Student: How can an antibody grip a site where positively charged side chains sit beside exposed hydrophobic ones? The target is a Streptomycetaceae peptidase, and the binder is an Fv, numbered sequentially along each chain.

Target: MSEAAETAETAETAEAGGISASRVYYTTSEKTTKVRSGPSTSHRLVRTLPKHSAVNIGCQCDGEKVSGPYGTSKIWDRIAPGQYIPDAYVHTGSDGYVAPRC

Starting design: VH: QVQLQESGPGLVKPSETLSLTCTVSGFSVSDYILHWVRQAPGKGLEWLGVITEQEDTAYNTPFTSRLTISVDTSKNQFSLKLSSVTAADTAVYYCARADGDVIAHWGQGTLVTVSS VL: EIVLTQSPDFQSVTPKEKVTITCRASQSVFRFLHWYQQKPDQSPKLLIKHASTLQSGIPSRFSGSGSGTDFTLTINSLEAEDAATYYCQQDFSFPATFGQGTKLEIK

Predicted structure:
């Protein structure tokens, strides 16, 4: 828990469609999470997040199917403008969408 | 006990390819995010690029067409190739390992001079 | 590319004094800013990660503060061994970038 909060503060709470998603979720404690410029692993690597990073999910969309610590999913989470992570790496407590669609 | 050591030629001719290897101990290259950074004599630090545990790469903008970072898991090494070098590429080259997302362990650095 | 501008470029300081070095980012990097110390002919050494978290093994006289665009490294009671060049570095968005460095000398 002590490593979680340092890394994932978003600059904004803006979402696609005008719905706020200020709720905090955490990435897996098992490995770092790679941040992409779009909803696939073929999009440019933008940065990396530490294990168990706190993130806000502004919107979610379908993209490349990714297998991760929380299962296999086509859902990708936008955590900042131009920054996407696979939902399979995020503990949301749900297999479905928890934020507005992008 | 975490150690990184750069190796390769100290002198490279202009237009040729600079090739360096980082040999590591105390960890597996397949488990960590790995970086190359350089420092021209008397100048500041310049980030060159990164390779992730999944072998995804990102390179600094001026180097995207001539830099390749790769991993050799069987030798526990990762490498840098920089093609078409000029005198401007003369620098000390460091390999480095992240702890999580942050560069935390550095090799000793190796000076590479580009000269005719 | 996110440009980091440090201030001052150079500082000559008496032992035991408090030293402050600033780093300004051209756009918000949130807390993804790190501080490194480099002594002559040595590799950089991580001091502070994520703006304010002290790296294991670093003396408590070092501290970091800030978020967004403005960051500060503080050395609370300077020791002679602290003579070095200090760099800020961001990795909020690749390419990662370093500040131009602040050289700290002892009077």
């Amino acid at each position: 828990m002590s490593e979680a909060a340092e890394t994932a503060e978003t600059a904004e709470t803006a979402e696609a469609g005008g719905i706020s998603a200020s709720r905090v979720y955490y990435t897996t404690s098992e490995k770092t999470t790679k941040v992409r410029s779009g909803p696939s692993t073929s999009h440019r690597l933008v940065r990396t997040l530490p294990k168990h990073s706190a993130v806000n999910i502004g919107c979610q969309c379908d993209g490349e199917k990714v297998s991760g610590p929380y299962g296999t999913s086509k859902i990708w989470d936008r955590i900042a403008p131009g920054q996407y992570i696979p939902d399979a790496y995020v503990h949301t407590g749900s297999d479905g969408y928890v934020a507005p669609r992008c | 006990q975490v150690q990184l050591q750069e190796s390769g030629p100290g002198l490279v001719k202009p237009s040729e390819t600079l090739s360096l290897t980082c040999t590591v101990s105390g960890f597996s290259v397949s488990d960590y995010i790995l970086h190359w950074v350089r420092q021209a004599p008397g100048k500041g630090l310049e980030w060159l690029g990164v390779i992730t545990e999944q072998e995804d790469t990102a390179y600094n903008t001026p180097f995207t067409s001539r830099l390749t970072i790769s991993v050799d898991t069987s030798k526990n090494q990762f490498s840098l190739k920089l093609s078409s070098v000029t005198a401007a590429d003369t620098a000390v080259y460091y390999c480095a390992r992240a702890d999580g997302d942050v560069i935390a362990h550095w090799g000793q650095g190796t000076l590479v001079t580009v000269s005719s | 590319e996110i440009v980091l501008t440090q201030s001052p470029d150079f500082q000559s300081v008496t032992p035991k004094e408090k030293v402050t070095i600033t780093c300004r980012a051209s756009q918000s990097v949130f807390r993804f800013l790190h501080w490194y110390q480099q002594k002559p002919d040595q590799s950089p050494k991580l001091l502070i990660k994520h703006a304010s978290t002290l790296q294991s093994g670093i003396p408590s006289r070092f501290s970091g503060s800030g978020s967004g665009t403005d960051f500060t490294l503080t050395i609370n009671s300077l020791e002679a061994e602290d003579a070095a060049t200090y760099y800020c570095q961001q990795d909020f968005s690749f390419p990662a970038t370093f500040g131009q460095g602040t050289k700290l000398e002892i009077k």

Tutor: It has to accommodate both chemistries. At the start, heavy-chain Glu53 and Asp56 form salt bridges with target Lys34 and Arg36, while light-chain Phe32, Phe92 and Phe94 gather around target Arg47. Every structure and binding effect here is computed, not measured in a laboratory. Each round mutates the best design so far, the template.

Student: Does light-chain phenylalanine 32 to leucine, with phenylalanine 92 to histidine, do anything to binding?

Tutor: Yes, it greatly weakens predicted binding. Phe32 rests against target Arg47 and Leu49, and Phe92 against Arg47 and Gln83. The variant has no reliable bound arrangement, and neither mutation can be blamed alone.

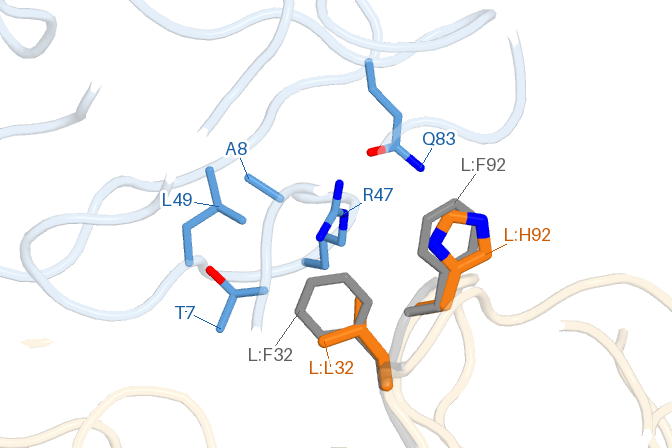
Light-chain phenylalanine 32 to leucine and phenylalanine 92 to histidine, with old side chains gray, new ones orange, and target residues including Arg47, Leu49 and Gln83 blue. Throughout, dashed lines are the polar contacts of just the one model drawn; only those that persist from model to model count as bonds in the text.

Student: What would you expect from heavy-chain glutamate 53 to asparagine plus aspartate 101 to asparagine?

Tutor: Probably much weaker binding. Glu53 pairs with target Lys34 and hydrogen-bonds to Thr32, while Asp101 lies against target Pro50. The variant cannot be placed confidently. Removing two negative charges near a basic site may be the cause.

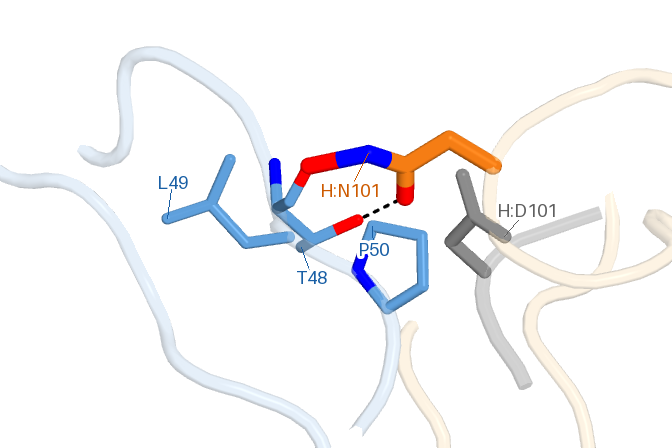
Heavy-chain aspartate 101 to asparagine, near target Thr48, Leu49 and Pro50.

Student: Is light-chain phenylalanine 94 to lysine going to bind worse?

Tutor: Yes, far worse in the prediction. Phe94, in CDR-L3, covers target Leu45, Val46 and Arg47, and its backbone hydrogen-bonds to that of Val46. With lysine, no convincing complex emerges, plausibly because a positive charge suits neither the hydrophobic patch nor the arginine.

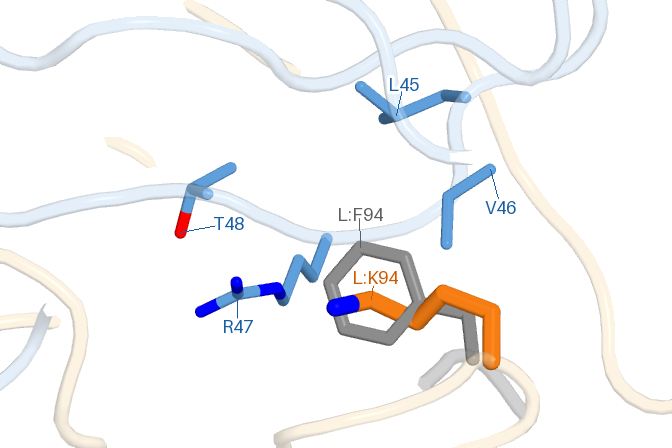
Light-chain phenylalanine 94 to lysine, beside target Leu45, Val46 and Arg47.

Student: Does heavy-chain glutamine 54 to aspartate gain or lose affinity?

Tutor: It gains a great deal of predicted affinity and becomes the template. In CDR-H2, Gln54 only grazes target Lys34, whereas Asp54 forms a salt bridge with it. Heavy-chain Asp56 also gains a bridge to Lys34 as Glu53 loses its own, and light-chain Phe30 picks up target Glu12. Better-placed charges around the lysine probably explain the gain.

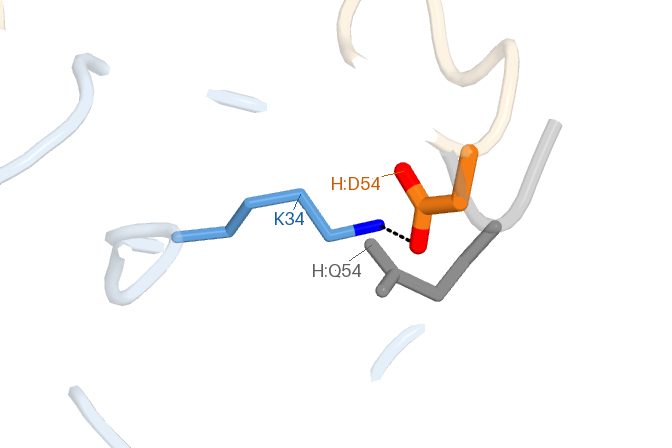
Heavy-chain glutamine 54 to aspartate, with target Lys34.

Student: Would light-chain phenylalanine 32 to asparagine improve, impair or maintain binding?

Tutor: It likely improves it greatly, and is carried forward. The CDR-L1 ring leans on target Arg47, while asparagine hardly reaches it, and the antibody shifts. A smaller, polar residue may allow better seating, though this contact alone doesn't explain the gain.

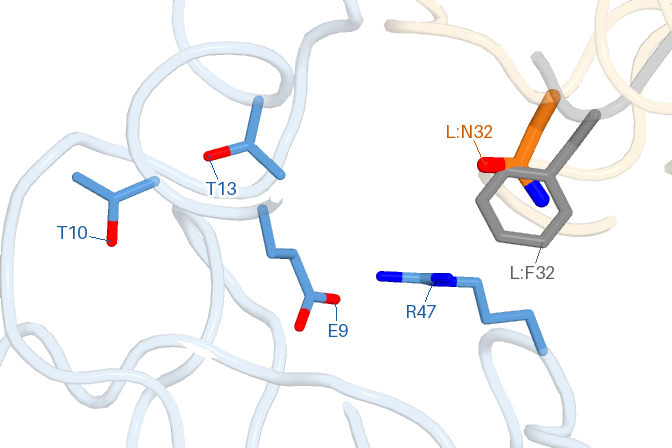
Light-chain phenylalanine 32 to asparagine, with target Glu9, Thr10, Thr13 and Arg47.

Student: Does heavy-chain aspartate 101 to methionine, with light-chain phenylalanine 94 to glutamine, affect binding at all?

Tutor: Yes, modelled binding weakens sharply. In the template, Asp101 touches target Pro50, and Phe94 covers target Leu45 through Arg47, with backbone hydrogen bonds to Arg44 and Val46. The variant has no dependable placement. Losing the ring is a reasonable suspect, given the lysine result, but methionine may contribute.

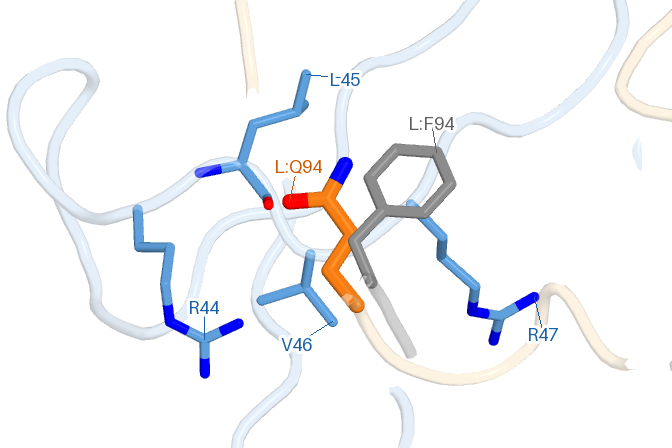
Light-chain phenylalanine 94 to glutamine, alongside target Arg44 through Arg47.

Student: What should heavy-chain alanine 58 to isoleucine do to binding strength?

Tutor: Probably weaken it substantially. Both residues contact target Leu45, but the antibody moves and heavy-chain Asp56 stops packing against target Lys34. The branched side chain may be too bulky here.

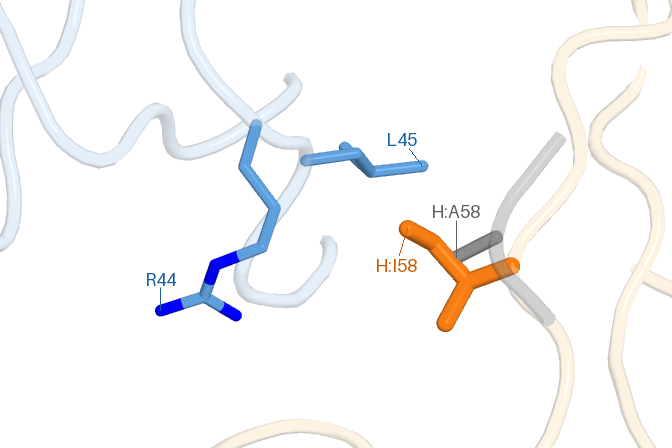
Heavy-chain alanine 58 to isoleucine, near target Arg44 and Leu45.

Student: Will heavy-chain aspartate 56 to tyrosine, with light-chain phenylalanine 92 to leucine, bind worse?

Tutor: Yes, it is predicted to be much worse. Asp56 bridges target Lys34 and Arg36, and Phe92 nestles against target Arg47, Ala80 and Gln83. No trustworthy complex is found afterward. The lost charge, the lost light-chain ring, or both could be responsible.

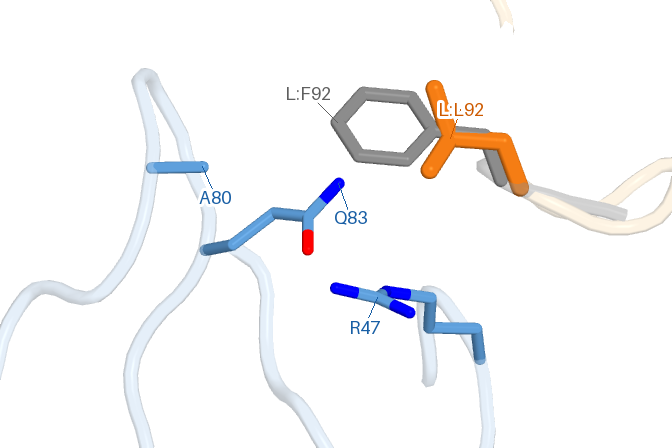
Light-chain phenylalanine 92 to leucine, with target Arg47, Ala80 and Gln83.

Student: Is affinity gained or lost with heavy-chain glutamate 53 to aspartate plus light-chain phenylalanine 92 to tyrosine?

Tutor: Much computed affinity is lost. Asp53 keeps the hydrogen bond to target Thr32. Tyr92 retains packing against target Arg47 and Gln83, but loses the Ala80 contact and the backbone hydrogen bond to Arg47. The added hydroxyl may disturb the fit, although this round doesn't isolate it.

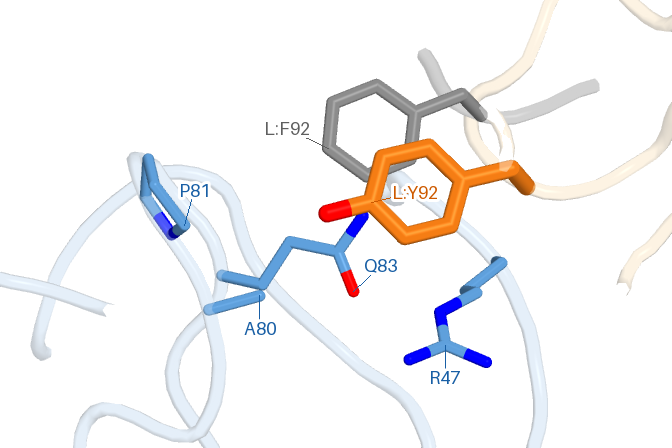
Light-chain phenylalanine 92 to tyrosine, with target Arg47, Ala80, Pro81 and Gln83.

Student: What is your estimate for heavy-chain aspartate 56 to glutamate with light-chain phenylalanine 30 to glutamine?

Tutor: The pair likely improves binding, and both enter the template. The longer Glu56 keeps the bridges to target Lys34 and Arg36 and also reaches Leu45. Phe30 contacts target Gly18, whereas Gln30 just brushes target Ile79 and Ala80. The antibody shifts, and heavy-chain Ala58 leaves Leu45. Either mutation could supply the benefit.

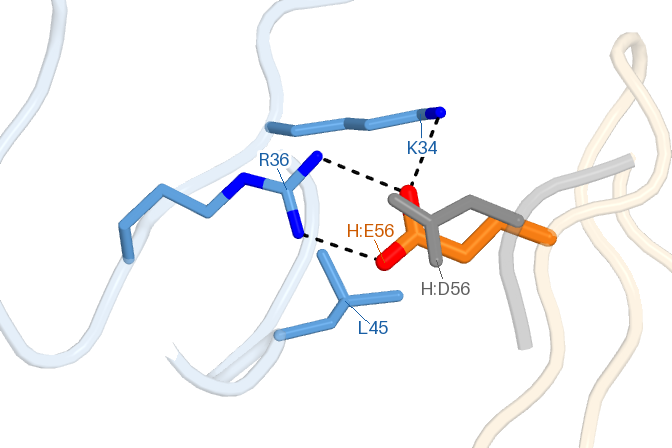
Heavy-chain aspartate 56 to glutamate, with target Lys34, Arg36 and Leu45.

Student: Does light-chain aspartate 91 to asparagine do anything?

Tutor: Not really, it is predicted to be neutral, so the template stays. Both residues only skim target Arg47, suggesting that this charge contributes little.

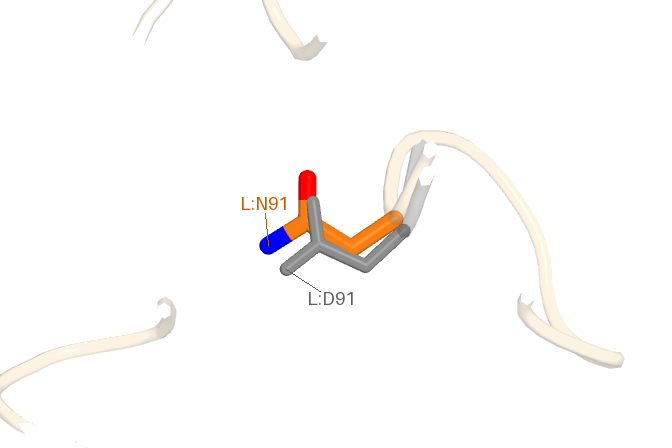
Light-chain aspartate 91 to asparagine, with no target residue close enough to draw.

Student: What would you expect from heavy-chain glutamate 53 to asparagine alone?

Tutor: Probably nothing, and Glu53 stays. Either residue makes only marginal contact with target Thr32. With heavy-chain Asp54 and Glu56 engaging target Lys34, this charge appears dispensable in the current template.

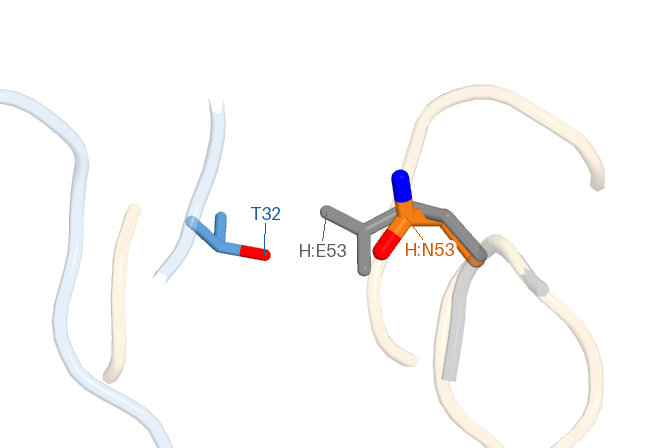
Heavy-chain glutamate 53 to asparagine, near target Thr32.

Student: Is light-chain phenylalanine 92 to valine, with phenylalanine 94 to serine, going to bind worse?

Tutor: Yes, far worse binding is expected. Together the rings cover target Leu45 through Arg47 and Gln83, and without them the antibody's position is uncertain. The small replacements presumably cannot supply that packing surface.

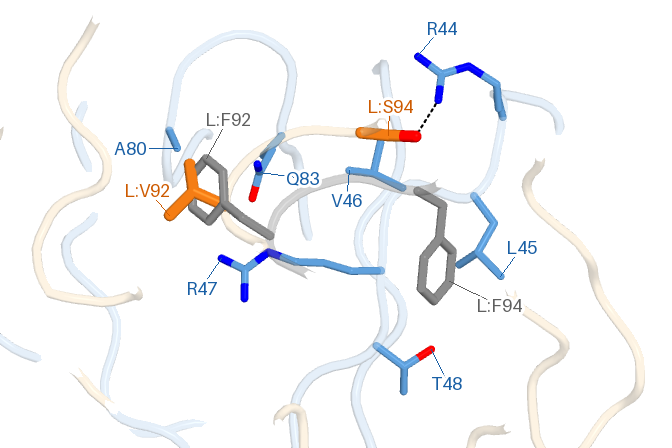
Light-chain phenylalanine 92 to valine and phenylalanine 94 to serine, with target Arg44 through Thr48, Ala80 and Gln83.

Student: Does heavy-chain glutamate 53 to aspartate, by itself, gain or lose affinity?

Tutor: Neither; predicted affinity is conserved, and the template is unchanged. Both acids scarcely meet target Thr32. This points toward light-chain Tyr92 as the trouble in the earlier pairing, though that template was different.

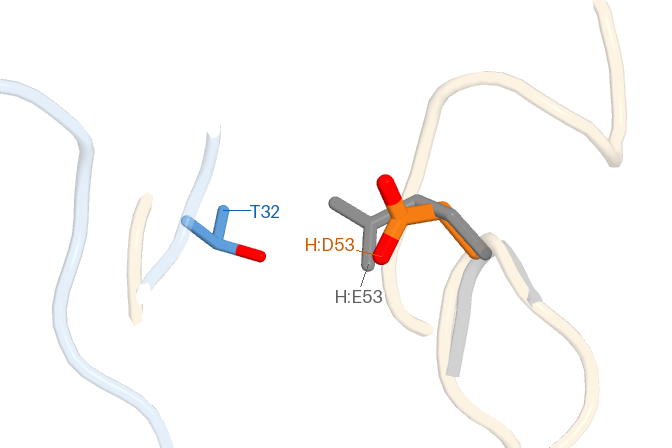
Heavy-chain glutamate 53 to aspartate, near target Thr32.

Student: Would heavy-chain aspartate 101 to glutamine improve, impair or maintain binding?

Tutor: It likely maintains it, and Asp101 stays. Both side chains sit against target Pro50, so this CDR-H3 contact seems not to need a charge.

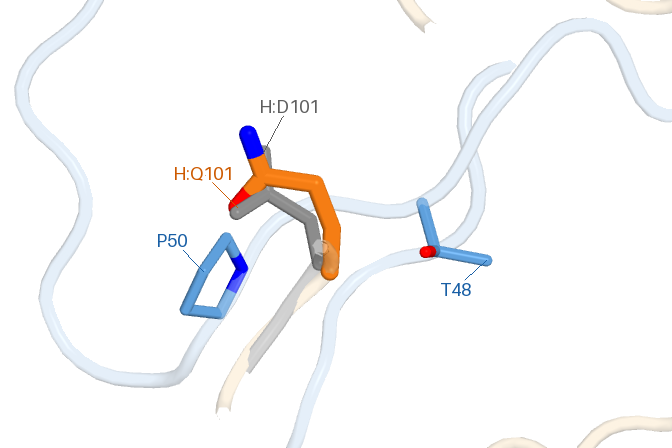
Heavy-chain aspartate 101 to glutamine, beside target Thr48 and Pro50.

Student: Which design comes out best overall?

Tutor: The one carrying heavy-chain Asp54 and Glu56 with light-chain Gln30 and Asn32. It is predicted to bind far better than the start, with a confidently modelled interface.

Final design: VH: QVQLQESGPGLVKPSETLSLTCTVSGFSVSDYILHWVRQAPGKGLEWLGVITEDEETAYNTPFTSRLTISVDTSKNQFSLKLSSVTAADTAVYYCARADGDVIAHWGQGTLVTVSS VL: EIVLTQSPDFQSVTPKEKVTITCRASQSVQRNLHWYQQKPDQSPKLLIKHASTLQSGIPSRFSGSGSGTDFTLTINSLEAEDAATYYCQQDFSFPATFGQGTKLEIK

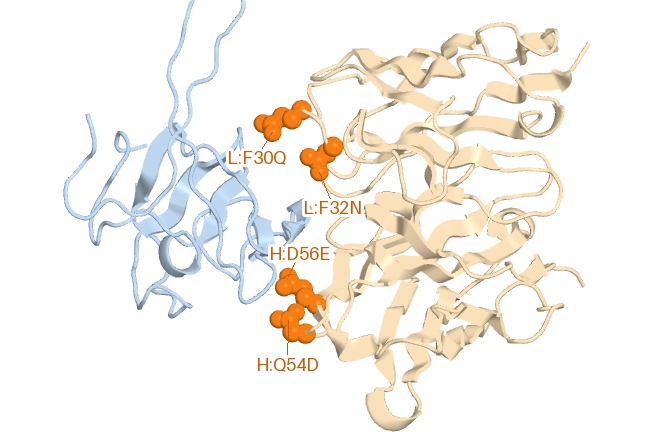
The final complex, with the target pale blue, the binder pale orange, and side chains that differ from the start as orange spheres.

Student: So what does this target want from a binder?

Tutor: The predictions favor acidic side chains at heavy-chain 54, facing target Lys34, and 56, reaching both Lys34 and Arg36. They also favor phenylalanines at light-chain 92 and 94, where packing and backbone hydrogen bonds hold target Arg44 through Arg47 and Gln83. Heavy-chain Ile33 and Thr52 add contacts with target Thr48 and Lys34.

Light-chain 32 does better with a small, polar asparagine than with phenylalanine, while heavy-chain 53 and 101 and light-chain 91 tolerate the polar replacements tried singly. The predictions argue against bulk at heavy-chain 58, lysine at light-chain 94, and combinations that replace either CDR-L3 phenylalanine or remove the acids paired with the target's basic residues.